# Editing a minibinder against a DUF1810 domain-containing protein

The binder covers a patch of helices and loops on a DUF1810 domain-containing protein, where aromatic rings and prolines lie among polar and charged side chains.

Target sequence: MVSTSDPFDLQRFVDAQDPVYDTVIAELRAGRKRTHWIWFIFPQLRGLGRSPTAQHYGIASREEAVAYLAHDVLGPRLRECTRLVLAIEGRSIGEAFGSPDDLKLRSSMTLFARCADDNADFLAVLDKFYGGEPDPATVSRL

Starting binder, 63 residues: NRYNKIAKKEIEEFEERAKKELDYVGADLAADADTEEGEEKYEEFDAAMFKFELAMIRLKKLL

In silico complex, binder last:
Amino acid sequence: MVSTSDPFDLQRFVDAQDPVYDTVIAELRAGRKRTHWIWFIFPQLRGLGRSPTAQHYGIASREEAVAYLAHDVLGPRLRECTRLVLAIEGRSIGEAFGSPDDLKLRSSMTLFARCADDNADFLAVLDKFYGGEPDPATVSRL
Amino acid sequence: NRYNKIAKKEIEEFEERAKKELDYVGADLAADADTEEGEEKYEEFDAAMFKFELAMIRLKKLL
């Protein structure tokens, strides 16, 4: 299918998020991820995950990440979810997200910190939960 | 209607029981995910759980 209005098929993220977004928000506000949504709520670069699902929701390029941030639905959702992560108190990110989803979150925050003009919240997540350390696998691939 | 209410209750009870046991399976797989093979198996389980959770949400919305 050709889509000149959505050249990266960002609709795949909207389709995945819409039925579960209220659940995602509730879990983030509670500070504990309990259901399975990491790939399409906090996308990472394609190639870091090995499964067909990880490949399907992988961001292929800087240009796709920029388009994701500019998207009328996805951009605001990513920023809302990121702020809810920043608000988590009293537990490590490993306790909140579990292994290995905490590593996927780091990869996602690194990607969007490198691609956003206003990247303060993405950097703040890295500072708060990861010692300010970006994901080297993401940095090397950008 | 009454059939929809019965079905919704049964689905919620099944989902609760299934998640209890599957959380155990997920924890075992995550503990073994330090190899390439183990990581792939965990990710397959993770993706299957997403599909299960989505199906449950969709079914409950029809009831």

Every structure and verdict on binding here is computed, not measured.

The binder's second helix runs from target Arg50 and Lys104, across Trp39 and His36, to Pro19. Each mutant is made from and compared with the reference, the best design so far, which is initially the starting binder.

## A30L

If we make A30L, do we lose affinity? No, predicted affinity is kept. In the binder's first helix, Ala30 only grazes target Ser99. Leucine rests against that serine, while binder Glu43 loses a hydrogen bond to target Ser51. With no net benefit, the edit is left behind.

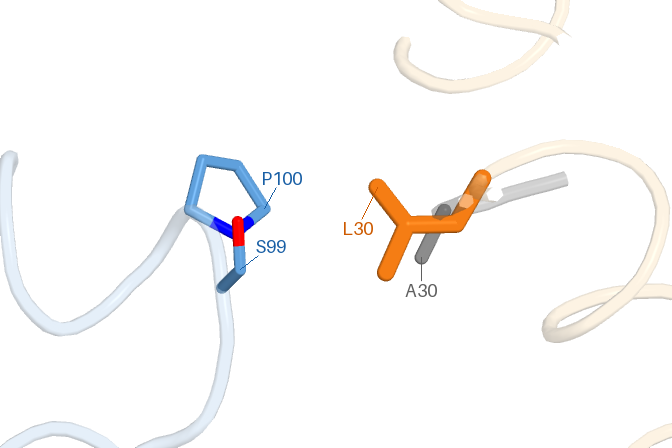
A30L near target Ser99 and Pro100, with the old side chain gray, the new one orange and target residues blue. Throughout, dashed lines are the polar contacts of just the one model drawn; the text counts only contacts that most of the models share.

## E43W

Does E43W damage the interface? Yes, binding likely suffers. Binder Glu43, in the second helix, hydrogen-bonds to target Ser51 and the backbone of Arg50 and Ser51, and forms a salt bridge with Lys104. The mutant cannot be placed reliably, but a bulky, neutral ring presumably suits this polar site poorly.

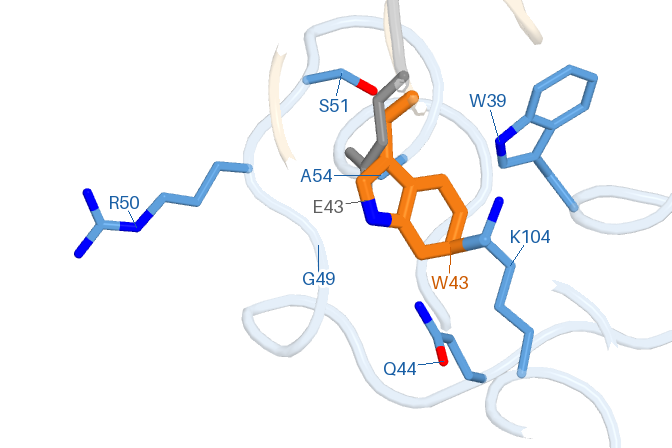
E43W among target residues including Arg50, Ser51 and Lys104.

## E36Q

Is E36Q a gain or a loss for binding? Seemingly neither; the prediction is a wash. In the binder's second helix, glutamine still lies against target Arg50 but gives up the salt bridge that Glu36 makes with it, suggesting that this charge pair is dispensable.

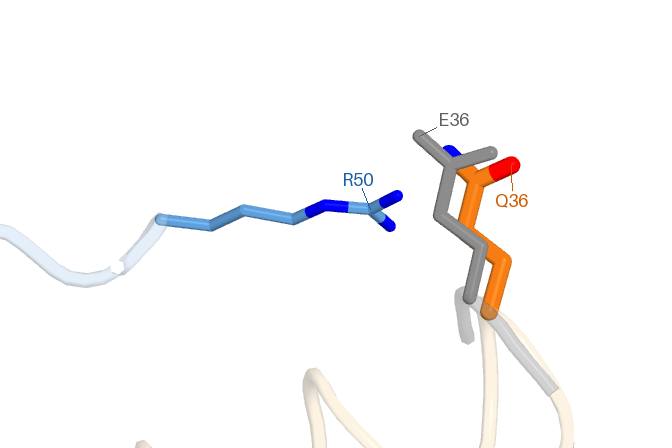
E36Q beside target Arg50.

## L54Y

Do we lose affinity with L54Y? Yes, predicted affinity falls. Leu54, late in the binder's second helix, makes a nonpolar contact with target Pro19. The mutant yields no trustworthy arrangement, so a poor fit for the larger tyrosine is only an inference.

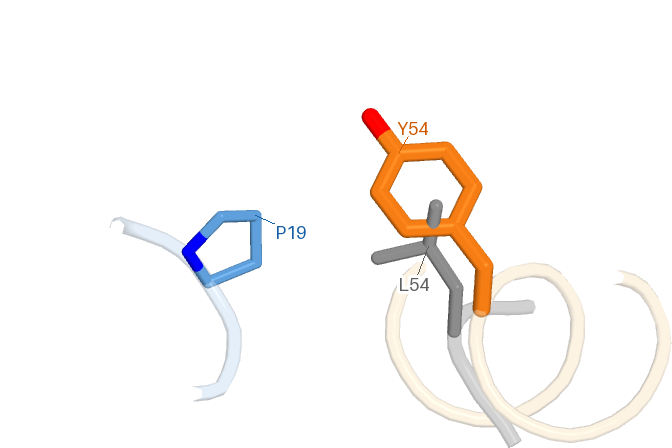
L54Y beside target Pro19.

## D32G

Can you tell whether D32G harms the interface? It does not: predicted binding benefits greatly, and this mutant becomes the reference. Neither aspartate nor glycine at this first-helix position keeps a lasting contact with the target. Elsewhere, binder Glu43 settles against target Trp39 and Gly49, binder Asp46 gains a hydrogen bond to Trp39, and binder Phe50 leaves that ring. Glycine may let the helices seat differently, but the contacts do not establish a cause.

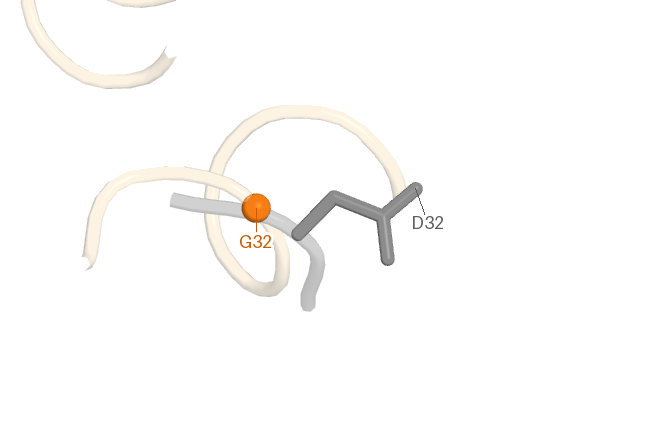
D32G, with no target residue near enough to draw.

## A30L with Gly32 in place

Is A30L a gain or a loss in this background? The prediction points to a loss. Binder Ala30 brushes target Ser99 and Pro100, and leucine again leans on Ser99. Binder Phe50 regains target Trp39, but binder Glu43 parts from Trp39 and Gly49, and binder Asp46 from target His36. Leucine may disturb the seating that Gly32 allows: an edit's effect can depend on its neighbors.

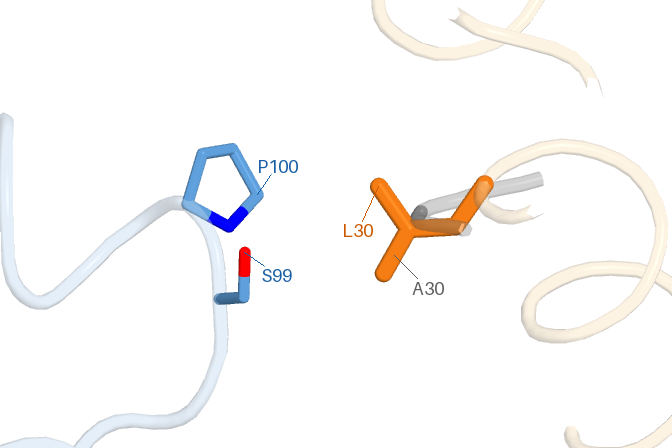
A30L beside target Ser99 and Pro100.

## D46S

If we make D46S, does affinity drop? No, it is predicted to rise, and the edit joins the reference. Asp46, in the binder's second helix, touches target His36 and hydrogen-bonds to Trp39, but sits near the negative charge of target Asp101. Serine rests against Trp39, and relief of charge repulsion plausibly explains the gain.

Nearby, binder Ala47 also meets Trp39. Binder Glu43 gains a hydrogen bond to that ring, while losing its packing with Trp39 and Gly49 and its bond to the Arg50 backbone.

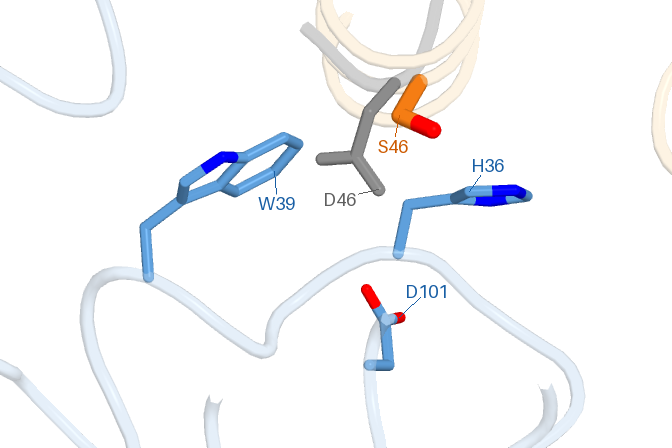
D46S with target His36, Trp39 and Asp101.

## E53D

Would you say E53D damages the interface? Yes, predicted binding suffers badly. Glu53, in the binder's second helix, lies against target Thr35 and His36 and hydrogen-bonds to the histidine's backbone and side chain. Aspartate has the same charge but is a carbon shorter and scarcely reaches either residue, so length appears essential. New contacts from binder Ser46 to His36 and binder Glu43 to target Trp39 do not compensate.

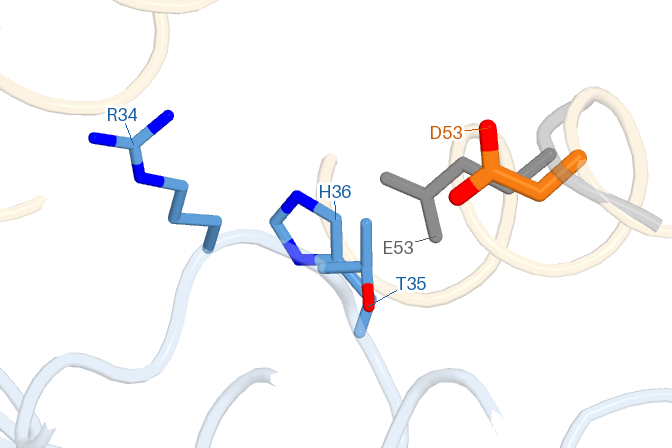
E53D with target Arg34, Thr35 and His36.

## Y3M

Does Y3M help or hurt binding? Neither, by the prediction. Near the start of the binder's first helix, neither tyrosine nor methionine engages the target consistently. Binder Ala47 loses contact with target Trp39 at no apparent cost, and Tyr3 stays.

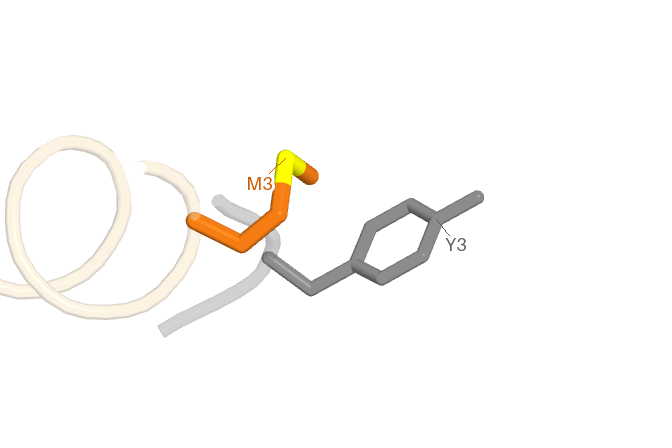
Y3M, with no target residue close enough to show.

## E53M

Does making E53M cost affinity? Yes, predicted affinity falls sharply. Methionine touches target Val20 instead of Thr35 and His36, and cannot replace the hydrogen bonds of binder Glu53. Binder Ser46 and Glu43 gain the same contacts as in E53D, again without rescue. Together, these mutants suggest that the position needs both reach and a good hydrogen-bond acceptor.

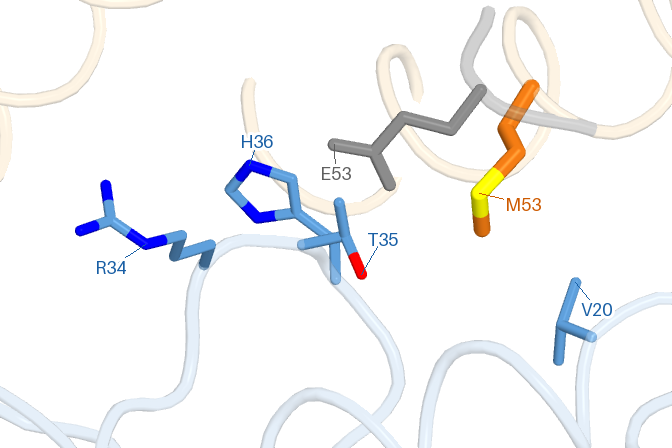
E53M with target Val20, Arg34, Thr35 and His36.

## E43D

Is the interface harmed by E43D? No, modelled binding benefits, and this mutant becomes the reference. Like glutamate, binder Asp43 hydrogen-bonds to target Trp39 and Ser51, sits against Ser51 and pairs with Lys104, and it adds packing against Trp39. Binder Glu39 gains a salt bridge to Lys104, while binder Glu40 meets target Arg50 and Ser51. The shorter acid may draw this stretch of helix closer.

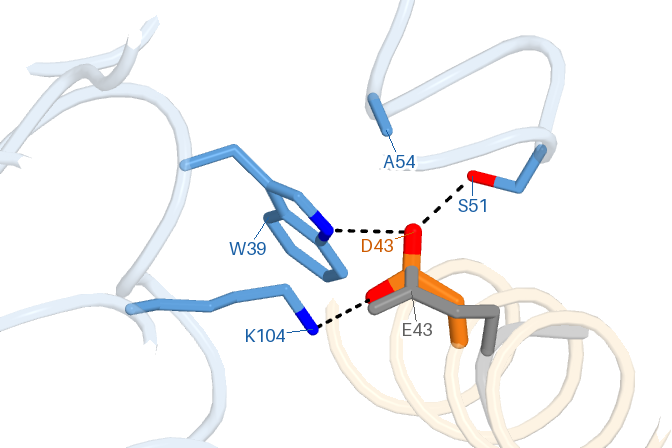
E43D with target Trp39, Ser51, Ala54 and Lys104.

## I57L

In your view, is I57L a gain or a loss? It is computed to be a wash. Near the end of the binder's second helix, Ile57 skims target Pro19, Val20 and Thr23, and leucine skims only Pro19 and Val20. Such light contact probably contributes little either way.

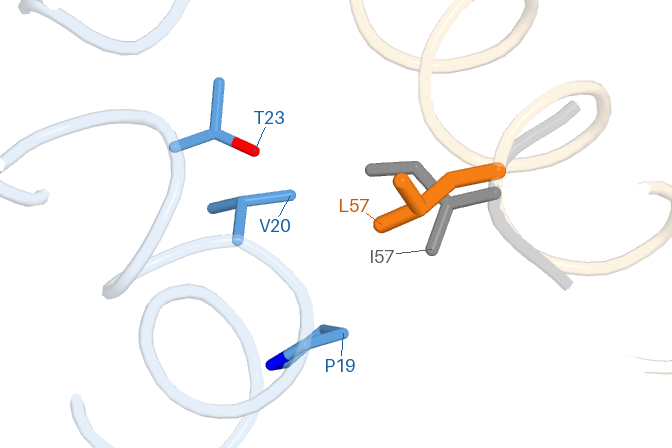
I57L near target Pro19, Val20 and Thr23.

## K19M

If we introduce K19M, is affinity lost? No, it is expected to hold. Lys19, in the binder's first helix, makes glancing contact with target Arg34. Methionine removes a positive charge and brushes Thr35 as well, but apparently remains too peripheral to matter.

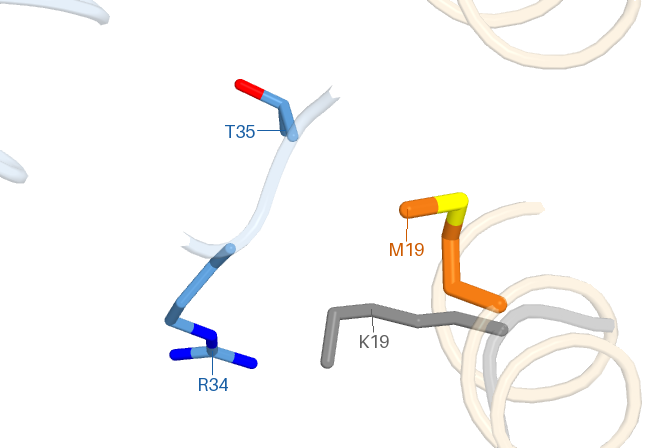
K19M near target Arg34 and Thr35.

## D23E

Does D23E weaken the interface? No, binding likely holds. The edit lengthens an acid in the binder's first helix, and neither version has a persistent partner on the target.

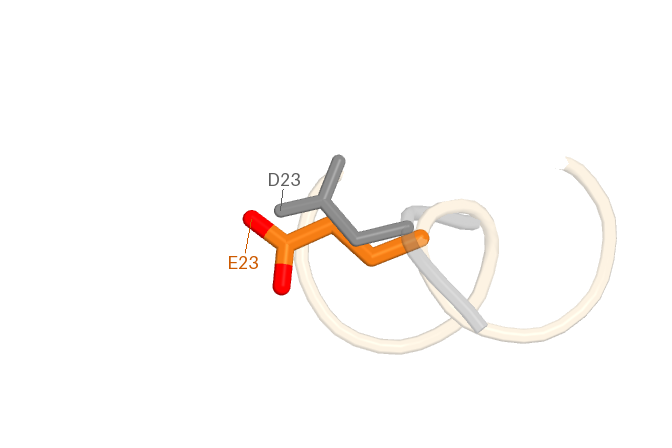
D23E, with no target residue within drawing range.

## E39L

Would you call E39L a gain or a loss? Seemingly neither, as predicted binding is about level. In the binder's second helix, Glu39 forms a salt bridge with target Lys104, whereas leucine lies against target Pro100. Binder Ser46 also loses touch with target His36. The nonpolar contact may offset these losses, and the reference keeps Glu39.

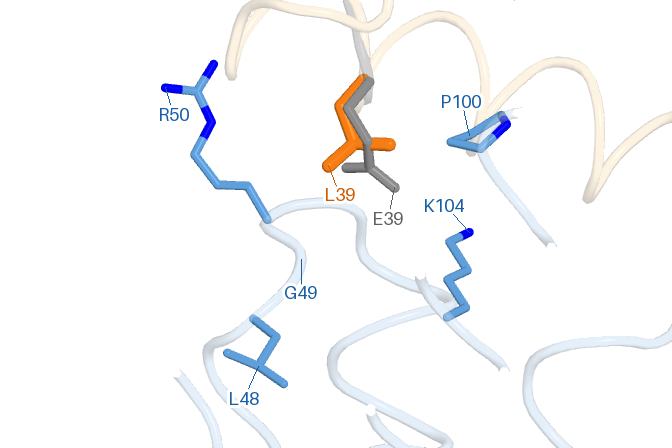
E39L among target residues including Arg50, Pro100 and Lys104.

## D43S

Do we give up affinity with D43S? Yes, predicted affinity drops steeply. Serine keeps the hydrogen bonds that binder Asp43 makes to target Trp39 and Ser51, but loses the packing against them and the salt bridge to Lys104. Hydrogen bonds alone seem insufficient, although this mutant cannot separate the value of charge from that of packing.

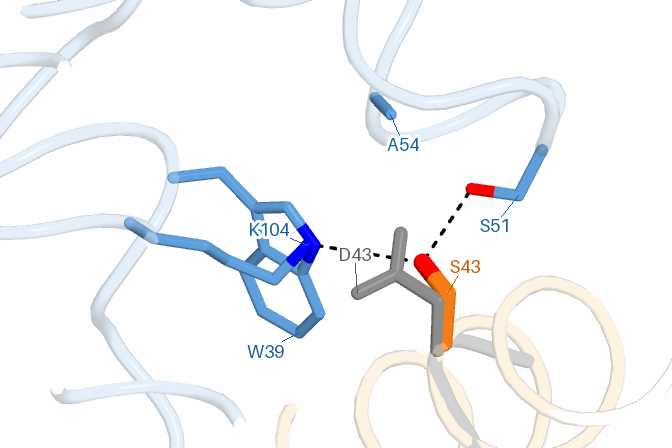
D43S with target Trp39, Ser51, Ala54 and Lys104.

## L54M

Can you say whether L54M damages the interface? Yes, binding is predicted to suffer. Methionine contacts target Pro19 as binder Leu54 does, but binder Phe50 trades target Val20 and His36 for Trp39, and binder Glu40 leaves target Ser51. Since tyrosine also fares worse, leucine's compact, branched shape may fit better than either replacement.

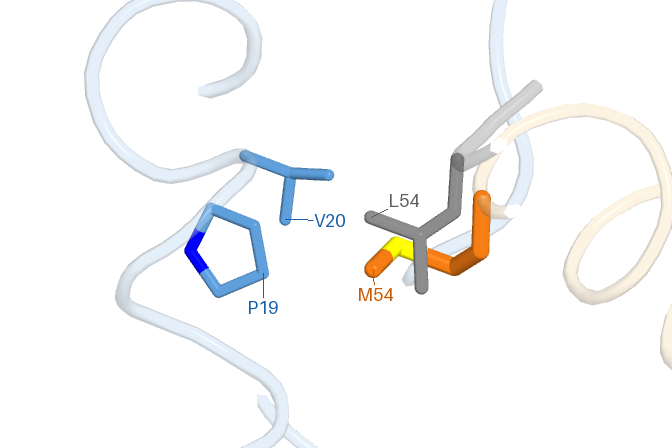
L54M near target Pro19 and Val20.

## The design with D32G, E43D and D46S

The best design carries these three edits and is predicted to bind far better than the start, with a confidently modelled interface.

Final sequence: NRYNKIAKKEIEEFEERAKKELDYVGADLAAGADTEEGEEKYDEFSAAMFKFELAMIRLKKLL

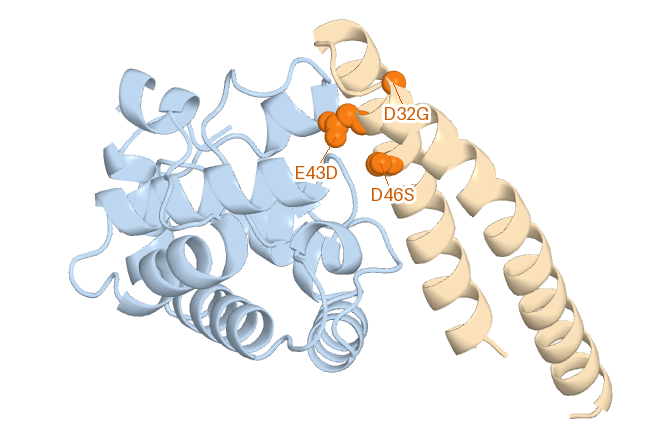
The whole complex, with the target pale blue, the binder pale orange and the D32G, E43D and D46S positions as orange spheres.

The predictions favor a binder helix anchored by acids of different lengths. Position 43 does best with a short aspartate against target Trp39, Ser51 and Lys104, while position 53 needs glutamate's reach to hydrogen-bond with target His36. Between them, a small, neutral serine at 46 suits the space near target Asp101. Leucine is preferred at 54, against target Pro19, and glycine at 32 helps, apparently indirectly. Binder Tyr42, Ala47, Met49 and Phe50 supply further packing, though no mutant tests them.

The predictions argue against tryptophan or serine at 43, aspartate at 46, a shorter or nonpolar side chain at 53, tyrosine or methionine at 54, and leucine at 30 once Gly32 is present.